Researcher: The target is a DUF7698 family protein from Eubacterium, possibly a single domain of it.

Target sequence: MKKIKLFEDLEKGIVNYKEVKFNNTLYVAYQHAKQSGNDLIDFDEVIWDRDVEDIMDFCKENDIKQFTISSTYSSLIETVALFEENGAKLRGLTKTKSCIKDYMTGEPKMIPAFLMVI

Starting binder: GLKEELLRRIREAKEEVEELMKIADEAGNNKVYFWLSAIMHLLEKLEERAERTEDPEHIKTLMMKFDYVMDNLEDAIKELEEFLKAQQ

Predicted starting complex, target first:
């Protein structure tokens, strides 16, 4: 997974969060991918439409060509449509590691996700 | 019901995180302050999801995600406590 210098510096306390502006949706998705070992950042269900433009800008700025979105309780049809209006394309179905663990194995649950490409 | 209980727990957690952010800010701990701001963001997202759904299985999944966030908060609190001890 691609390293993001600003987020790494924030995690280390080198940069004061109060002195920078960015959408925390980007950071929490980045942090989850790091902790879970996902190769691609998963932005989950993107429940706020305003995040779509921020996600696309983030990917462009950081040369990120692929990401996933996921939900166990939403079809994400409108979310996919909004991403396609903003320059991404649905490639197909894949899986991503969720933050929820399988109680029998202790491993992260694998959940279905849409692979989005730029 | 289950939805109302989840929302109550999320809102209590948000109040706790707000107070912890003030403590981290006053102590000058940029790392933990940022960490807590990310936790607050996750709680805000959980709250909105919980408010929008009536599906009991969705609510149960959100409760599991909330428990994950609270485990992360425990780690942030431990690090803040250790930082405060080191300043003494």
């Amino acid at each position: 997974m691609k390293k993001i210098k600003l987020f790494e510096d924030l995690e280390k306390g080198i940069v004061n969060y109060k002195e920078v502006k960015f959408n925390n949706t980007l950071y929490v998705a980045y942090q989850h991918a790091k902790q879970s070992g996902n190769d691609l950042i998963d932005f989950d269900e993107v429940i706020w439409d305003r995040d779509v433009e921020d996600i696309m800008d983030f990917c462009k700025e950081n040369d990120i060509k692929q990401f996933t979105i996921s939900s166990t309780y939403s079809s994400l049809i409108e979310t996919v449509a909004l991403f396609e209006e903003n320059g991404a394309k649905l490639r197909g179905l894949t899986k991503t590691k969720s933050c929820i663990k399988d109680y029998m194995t202790g491993e992260p649950k694998m959940i279905p996700a849409f692979l989005m490409v730029i | 019901g289950l939805k109302e209980e989840l929302l109550r727990r999320i809102r209590e957690a948000k109040e706790e995180v707000e107070e912890l952010m003030k403590i981290a800010d006053e102590a000058g701990n940029n790392k933990v302050y940022f960490w807590l701001s990310a936790i607050m963001h996750l709680l805000e997202k959980l709250e909105e999801r919980a408010e929008r759904t009536e599906d009991p299985e969705h609510i149960k999944t959100l409760m599991m995600k909330f428990d994950y966030v609270m485990d992360n908060l425990e780690d942030a609190i431990k690090e803040l406590e250790e930082f405060l001890k080191a300043q003494q």

Modeller: All structures and binding effects here are computed rather than measured.

Researcher: What does the binder substitution R49Q do?

Modeller: Predicted affinity rises. In the binder's second helix, Arg49 forms salt bridges with target Asp44 and Glu45. Gln49 gives these up but hydrogen-bonds to Glu45 and still rests against target Ile47, so a neutral polar group seems sufficient beside this acidic loop. This becomes the working design.

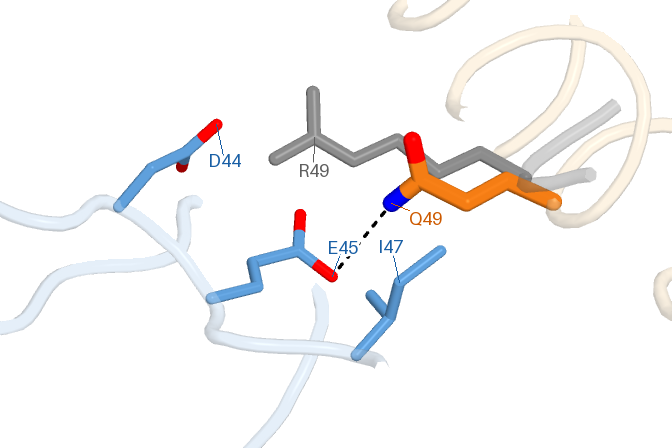
R49Q is shown near target Asp44, Glu45 and Ile47, with the old side chain gray, the new one orange and target residues blue. Only one of the repeated predictions is pictured each time, with dashes for its possible hydrogen bonds; the description keeps to bonds found in a majority of the models.

Researcher: What about N30P with R52P?

Modeller: Predicted affinity falls sharply, and both are dropped. Binder Asn30 hydrogen-bonds to the backbone of target Gly13, which proline cannot do, and nearby binder residues lose contact with target Glu11, Tyr17 and Lys18. Binder Arg52 only grazes target Ile47, but proline there may disturb the second helix, so either change could be responsible.

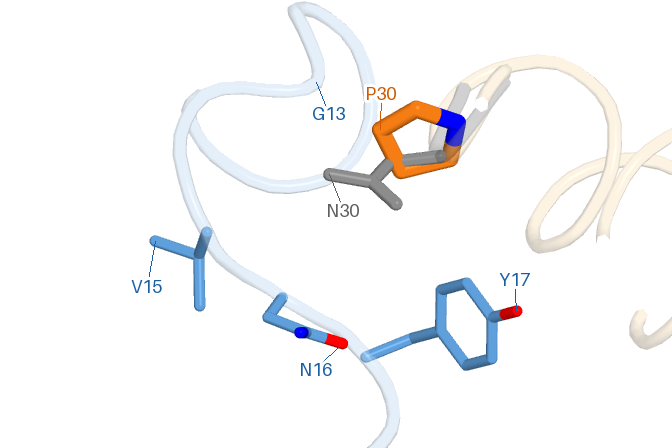
N30P is shown with target Gly13, Asn16 and Tyr17.

Researcher: And N30S alone?

Modeller: It is expected to hurt badly, so Asn30 stays. Serine hardly reaches target Gly13 and loses the hydrogen bond, and the same neighbouring contacts disappear as before. Asparagine's longer amide side chain probably holds this end of the helix against the target loop.

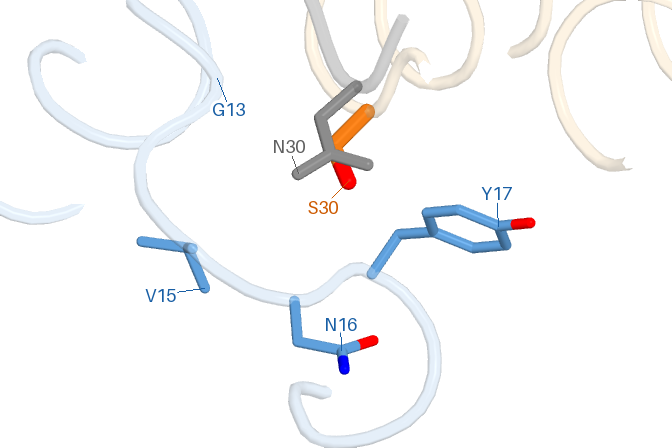
N30S is shown with target Gly13, Asn16 and Tyr17.

Researcher: How does K45I with Y68Q fare?

Modeller: Predicted affinity is far lower, with no reliable binding arrangement, and neither is kept. Binder Lys45 pairs with target Asp44 and lies against Ile47 and Trp48, whereas binder Tyr68 only brushes target Gln35 and Cys99. Isoleucine cannot make that salt bridge, a plausible cause, though the two changes are not separated.

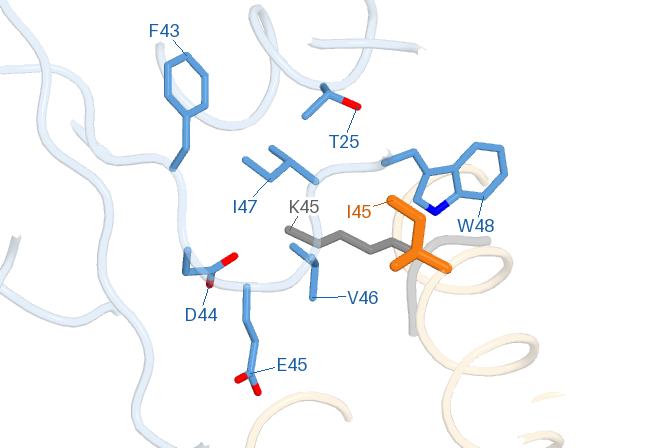
K45I is shown with target Asp44, Ile47 and Trp48.

Researcher: What happens with H58K, in the third helix?

Modeller: It is predicted to impair binding severely, so His58 remains. Both side chains touch target Tyr73, but with lysine the binder shifts and its second helix loses contacts at target Gly13, Tyr17 and Lys18. The compact ring may position the binder better than a flexible, charged chain.

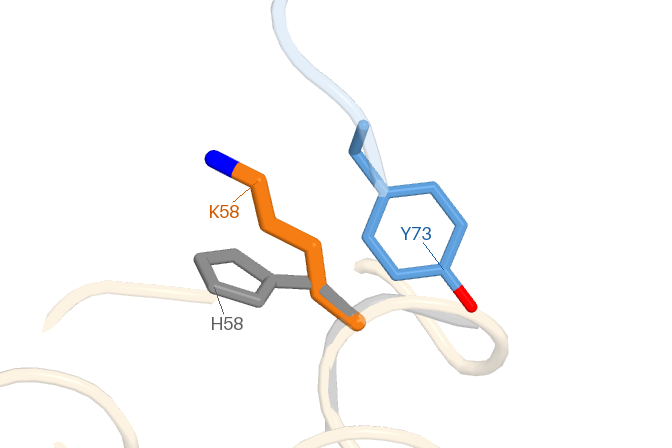
H58K is shown beside target Tyr73.

Researcher: Does F34Y change anything?

Modeller: Predicted affinity decreases steeply. Binder Phe34 nestles among target Leu10, Glu11, Tyr17, Phe22 and Tyr27. Tyrosine adds hydrogen bonds to the backbone of target Asn16 and Tyr17 but loses Glu11, while binder Asn30, Tyr33 and Ser37 each lose a contact. Accommodating the hydroxyl in this largely hydrophobic site seems to cost more than the bonds return. Phe34 is retained.

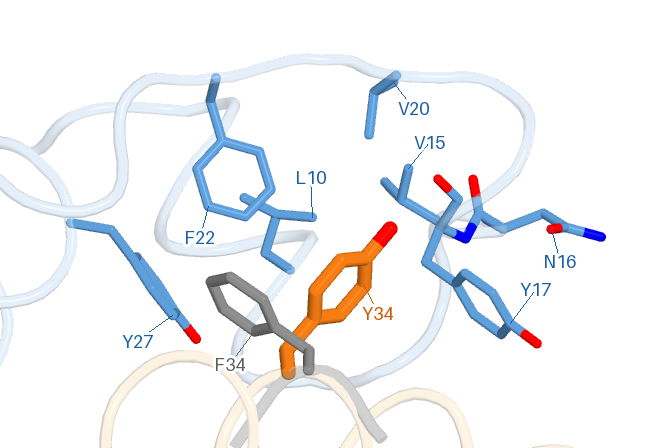
F34Y is shown among target Leu10, Asn16, Tyr17, Phe22 and Tyr27.

Researcher: What about its neighbour, with W35L?

Modeller: This is expected to help, and it joins the working design. Binder Trp35 has no consistent target contact, and leucine only skims target Tyr27 and Gln31. Such light contact explains little, though a smaller side chain may let the helix settle more comfortably.

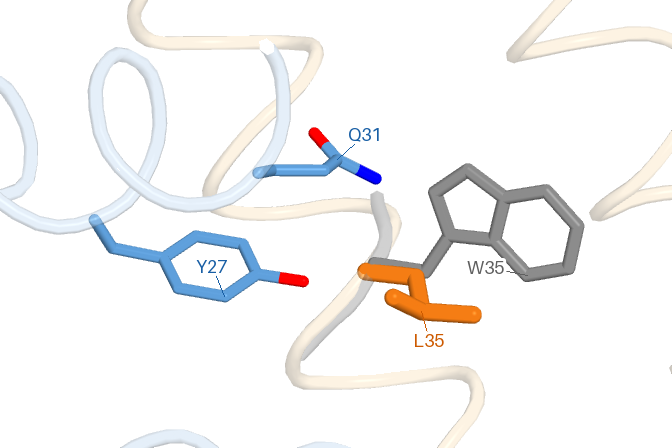
W35L is shown near target Tyr27 and Gln31.

Researcher: And M64Q?

Modeller: Predicted affinity is essentially unchanged, so Met64 stays. Methionine and glutamine both lean on target Ile100 from the third helix, suggesting that this contact tolerates a polar tip.

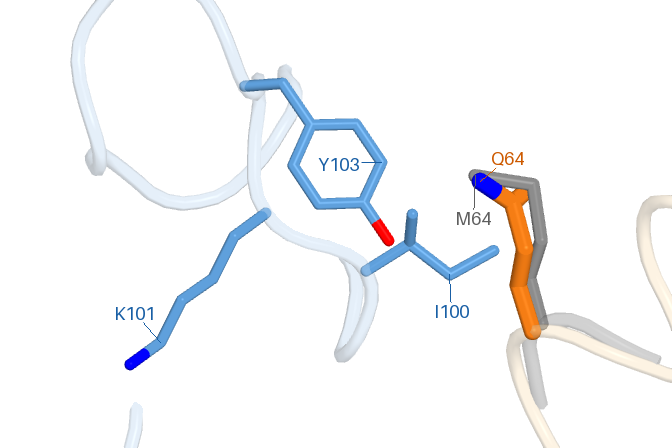
M64Q is shown with target Ile100, Lys101 and Tyr103.

Researcher: What comes of K31F with H58Q?

Modeller: Predicted affinity falls a long way, and the pair is discarded. Binder position 31 still touches target Glu11, and position 58 still touches target Tyr73. However, binder Asn30 loses its hold on target Gly13, and binder Tyr33 leaves target Lys18. This resembles H58K and could again reflect losing histidine, but phenylalanine may contribute.

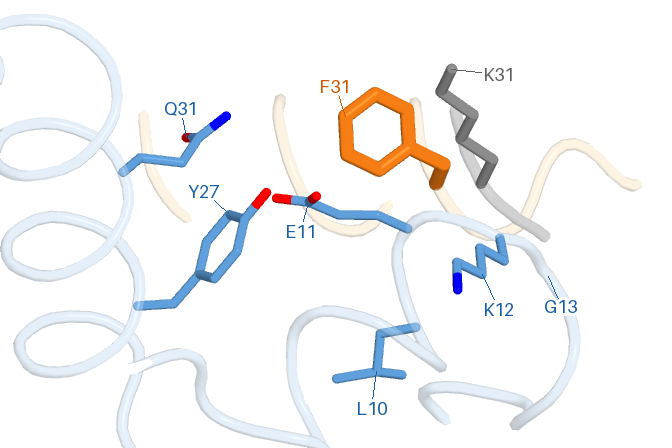
K31F is shown with target Glu11, Lys12 and Gly13.

Researcher: How about K45R with E48T?

Modeller: Predicted affinity holds about level, and the working design stands. Binder Arg45 preserves the salt bridge to target Asp44, consistent with a need for positive charge there. Binder Thr48 still contacts target Ile47 and Trp48 but lacks glutamate's hydrogen bond to Trp48. A new bond from binder Arg52 to the Ile47 backbone may compensate.

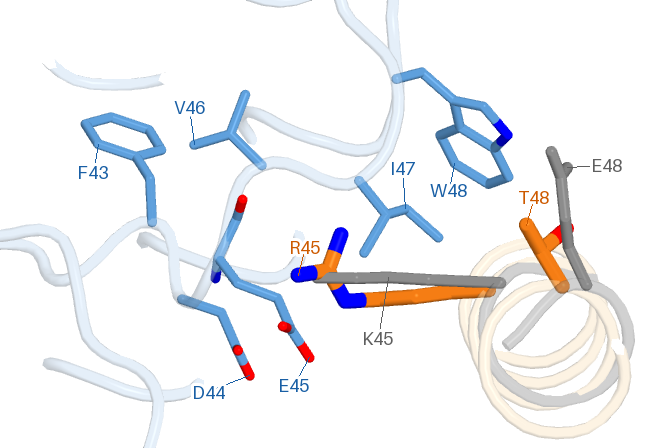
K45R and E48T are shown with target Asp44, Ile47 and Trp48.

Researcher: What do I39V and E82K do together?

Modeller: Predicted affinity increases, and both are carried forward. Neither binder position makes lasting target contact, before or after. Elsewhere, binder Tyr68 settles against target His32 and Gln35, and binder Asn72 gains a hydrogen bond to Gln35. The effect looks indirect, perhaps through how the helices sit together, and cannot be assigned to either substitution.

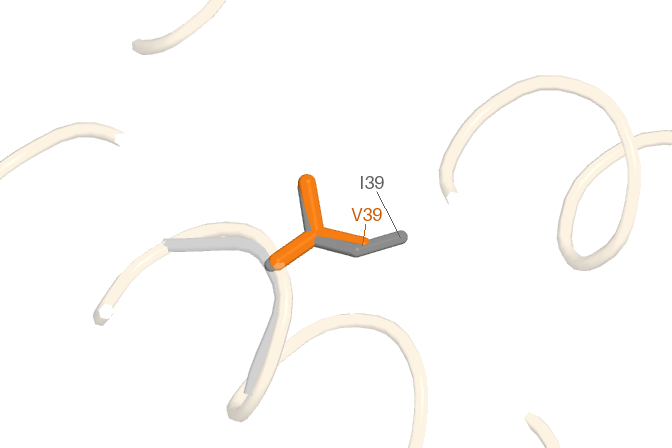
I39V is shown with no target residue close enough to draw.

Researcher: And A38F?

Modeller: It is predicted to impair binding greatly, leaving no dependable model of the complex. Binder Ala38 sits against target Tyr27, where the second helix meets a target helix. There is probably no room for a phenyl ring, and alanine is kept.

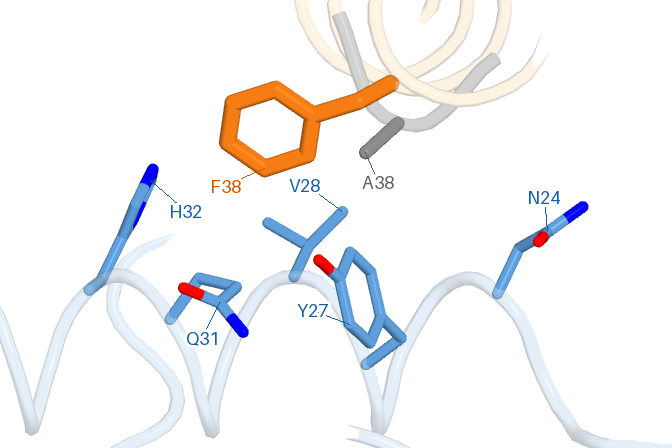
A38F is shown with target Asn24, Tyr27 and Val28.

Researcher: What is the effect of D25L with H41N?

Modeller: Predicted affinity is much lower, and the binder finds no convincing placement. Asp25, in its first helix, forms a salt bridge with target Lys18 that leucine cannot make. Binder His41 hydrogen-bonds to the side chain and backbone of target Thr25 and contacts Asn24, Val28 and Trp48, a network that the smaller asparagine may not span. Either loss could matter, and neither substitution is adopted.

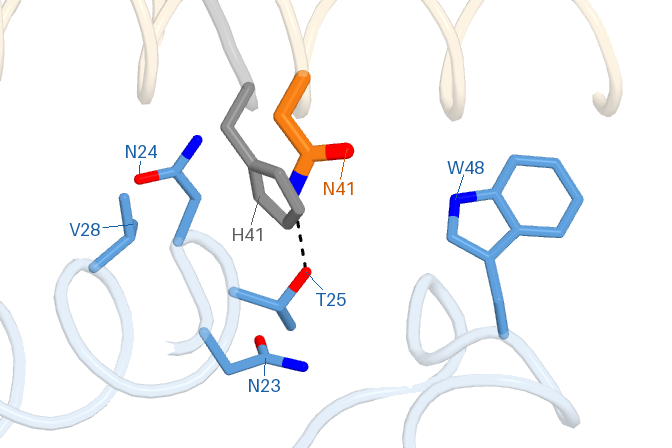
H41N is shown with target Asn24, Thr25, Val28 and Trp48.

Researcher: Does E44V make a difference?

Modeller: Predicted affinity barely moves. Binder Glu44 just grazes target Trp48, and valine makes fuller contact with it. That extra hydrophobic contact brings no evident gain, so glutamate stays.

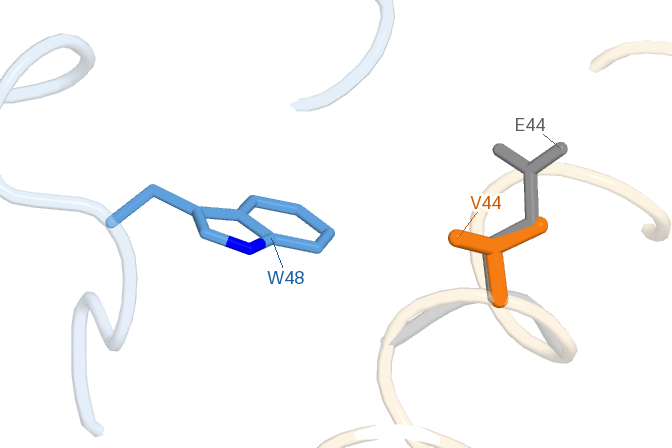
E44V is shown beside target Trp48.

Researcher: What about E48Q with M64R?

Modeller: The pair is expected neither to help nor to hurt appreciably, and is set aside. Binder Gln48 keeps the hydrogen bond to target Trp48 but loses touch with Ile47. Binder Arg64 still meets target Ile100 and adds a hydrogen bond to the backbone of Lys101. Both positions again appear accommodating, although opposing effects could cancel.

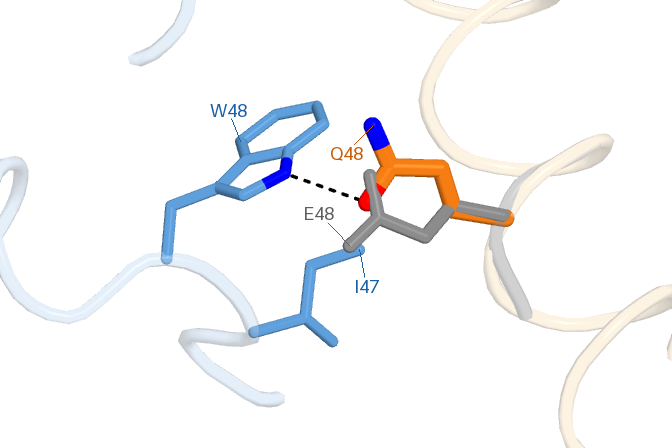
E48Q is shown with target Ile47 and Trp48.

Researcher: How does K31R do?

Modeller: Predicted affinity is about the same, so Lys31 remains. Arginine keeps lysine's contact with target Glu11 and adds a hydrogen bond to its backbone, which may be worth little if water competes for it.

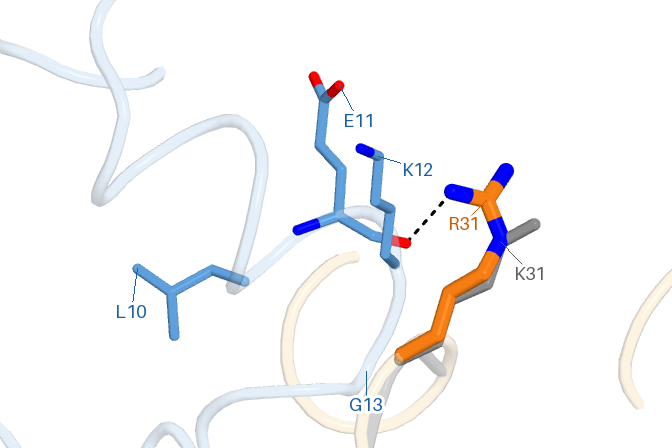
K31R is shown with target Glu11, Lys12 and Gly13.

Researcher: And H58I with K65L?

Modeller: These are expected to hurt considerably, and no trustworthy bound structure emerges. In the working design, binder Lys65 forms salt bridges with target Asp44 and Glu45 and lies against Cys99 and Ile100. Leucine removes that charge, while isoleucine removes the histidine ring beside target Tyr73. Either could explain the loss, and both are rejected.

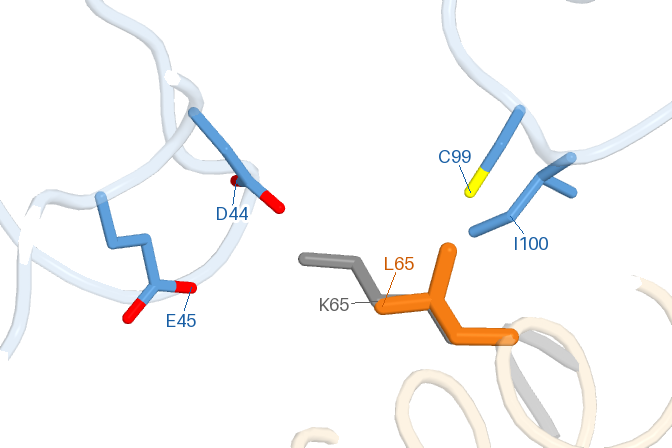
K65L, laid onto the earlier design's pose, is shown with target Asp44, Glu45, Cys99 and Ile100.

Researcher: Which design is best overall?

Modeller: The one carrying R49Q, W35L, I39V and E82K. Its predicted affinity is far higher than the starting binder's, and its interface is modelled with confidence.

Final sequence: GLKEELLRRIREAKEEVEELMKIADEAGNNKVYFLLSAVMHLLEKLEEQAERTEDPEHIKTLMMKFDYVMDNLEDAIKELEKFLKAQQ

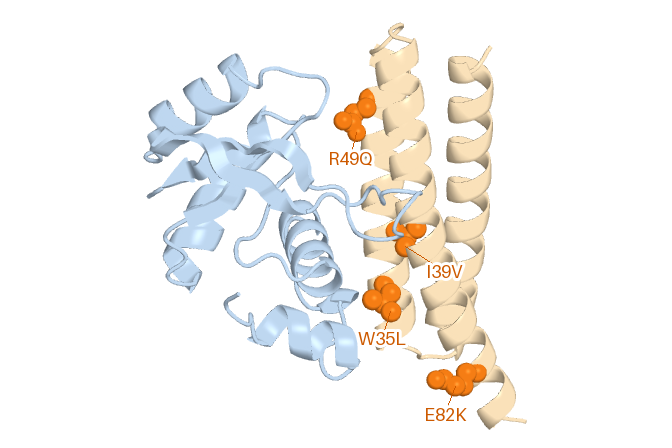
The final complex is shown with the target pale blue, the binder pale orange and the side chains that differ from the start as orange spheres.

Researcher: What does this target want from a binder?

Modeller: The predictions favor a closely fitted second helix, with Asn30 bonding to the target's Gly13 backbone, hydroxyl-free Phe34 in the hydrophobic site, and small Ala38 against target Tyr27. In the third helix they favor His58 beside target Tyr73.

On weaker evidence from paired substitutions, they favor keeping binder His41 at target Thr25, binder Asp25 opposite target Lys18, and positive side chains at binder positions 45 and 65 facing the acidic loop. Neutral glutamine suits binder position 49 and leucine suits 35, while the Val39 and Lys82 pair appears to help from outside the interface. Binder positions 44, 48 and 64 tolerate some variety, and 31 accepts lysine or arginine.

The changes to avoid are bulk at binder position 38, replacements for Asn30 or His58, and probably hydrophobic residues in place of the salt bridges. An added hydrogen bond is not enough to raise predicted affinity, especially when it unsettles the surrounding contacts.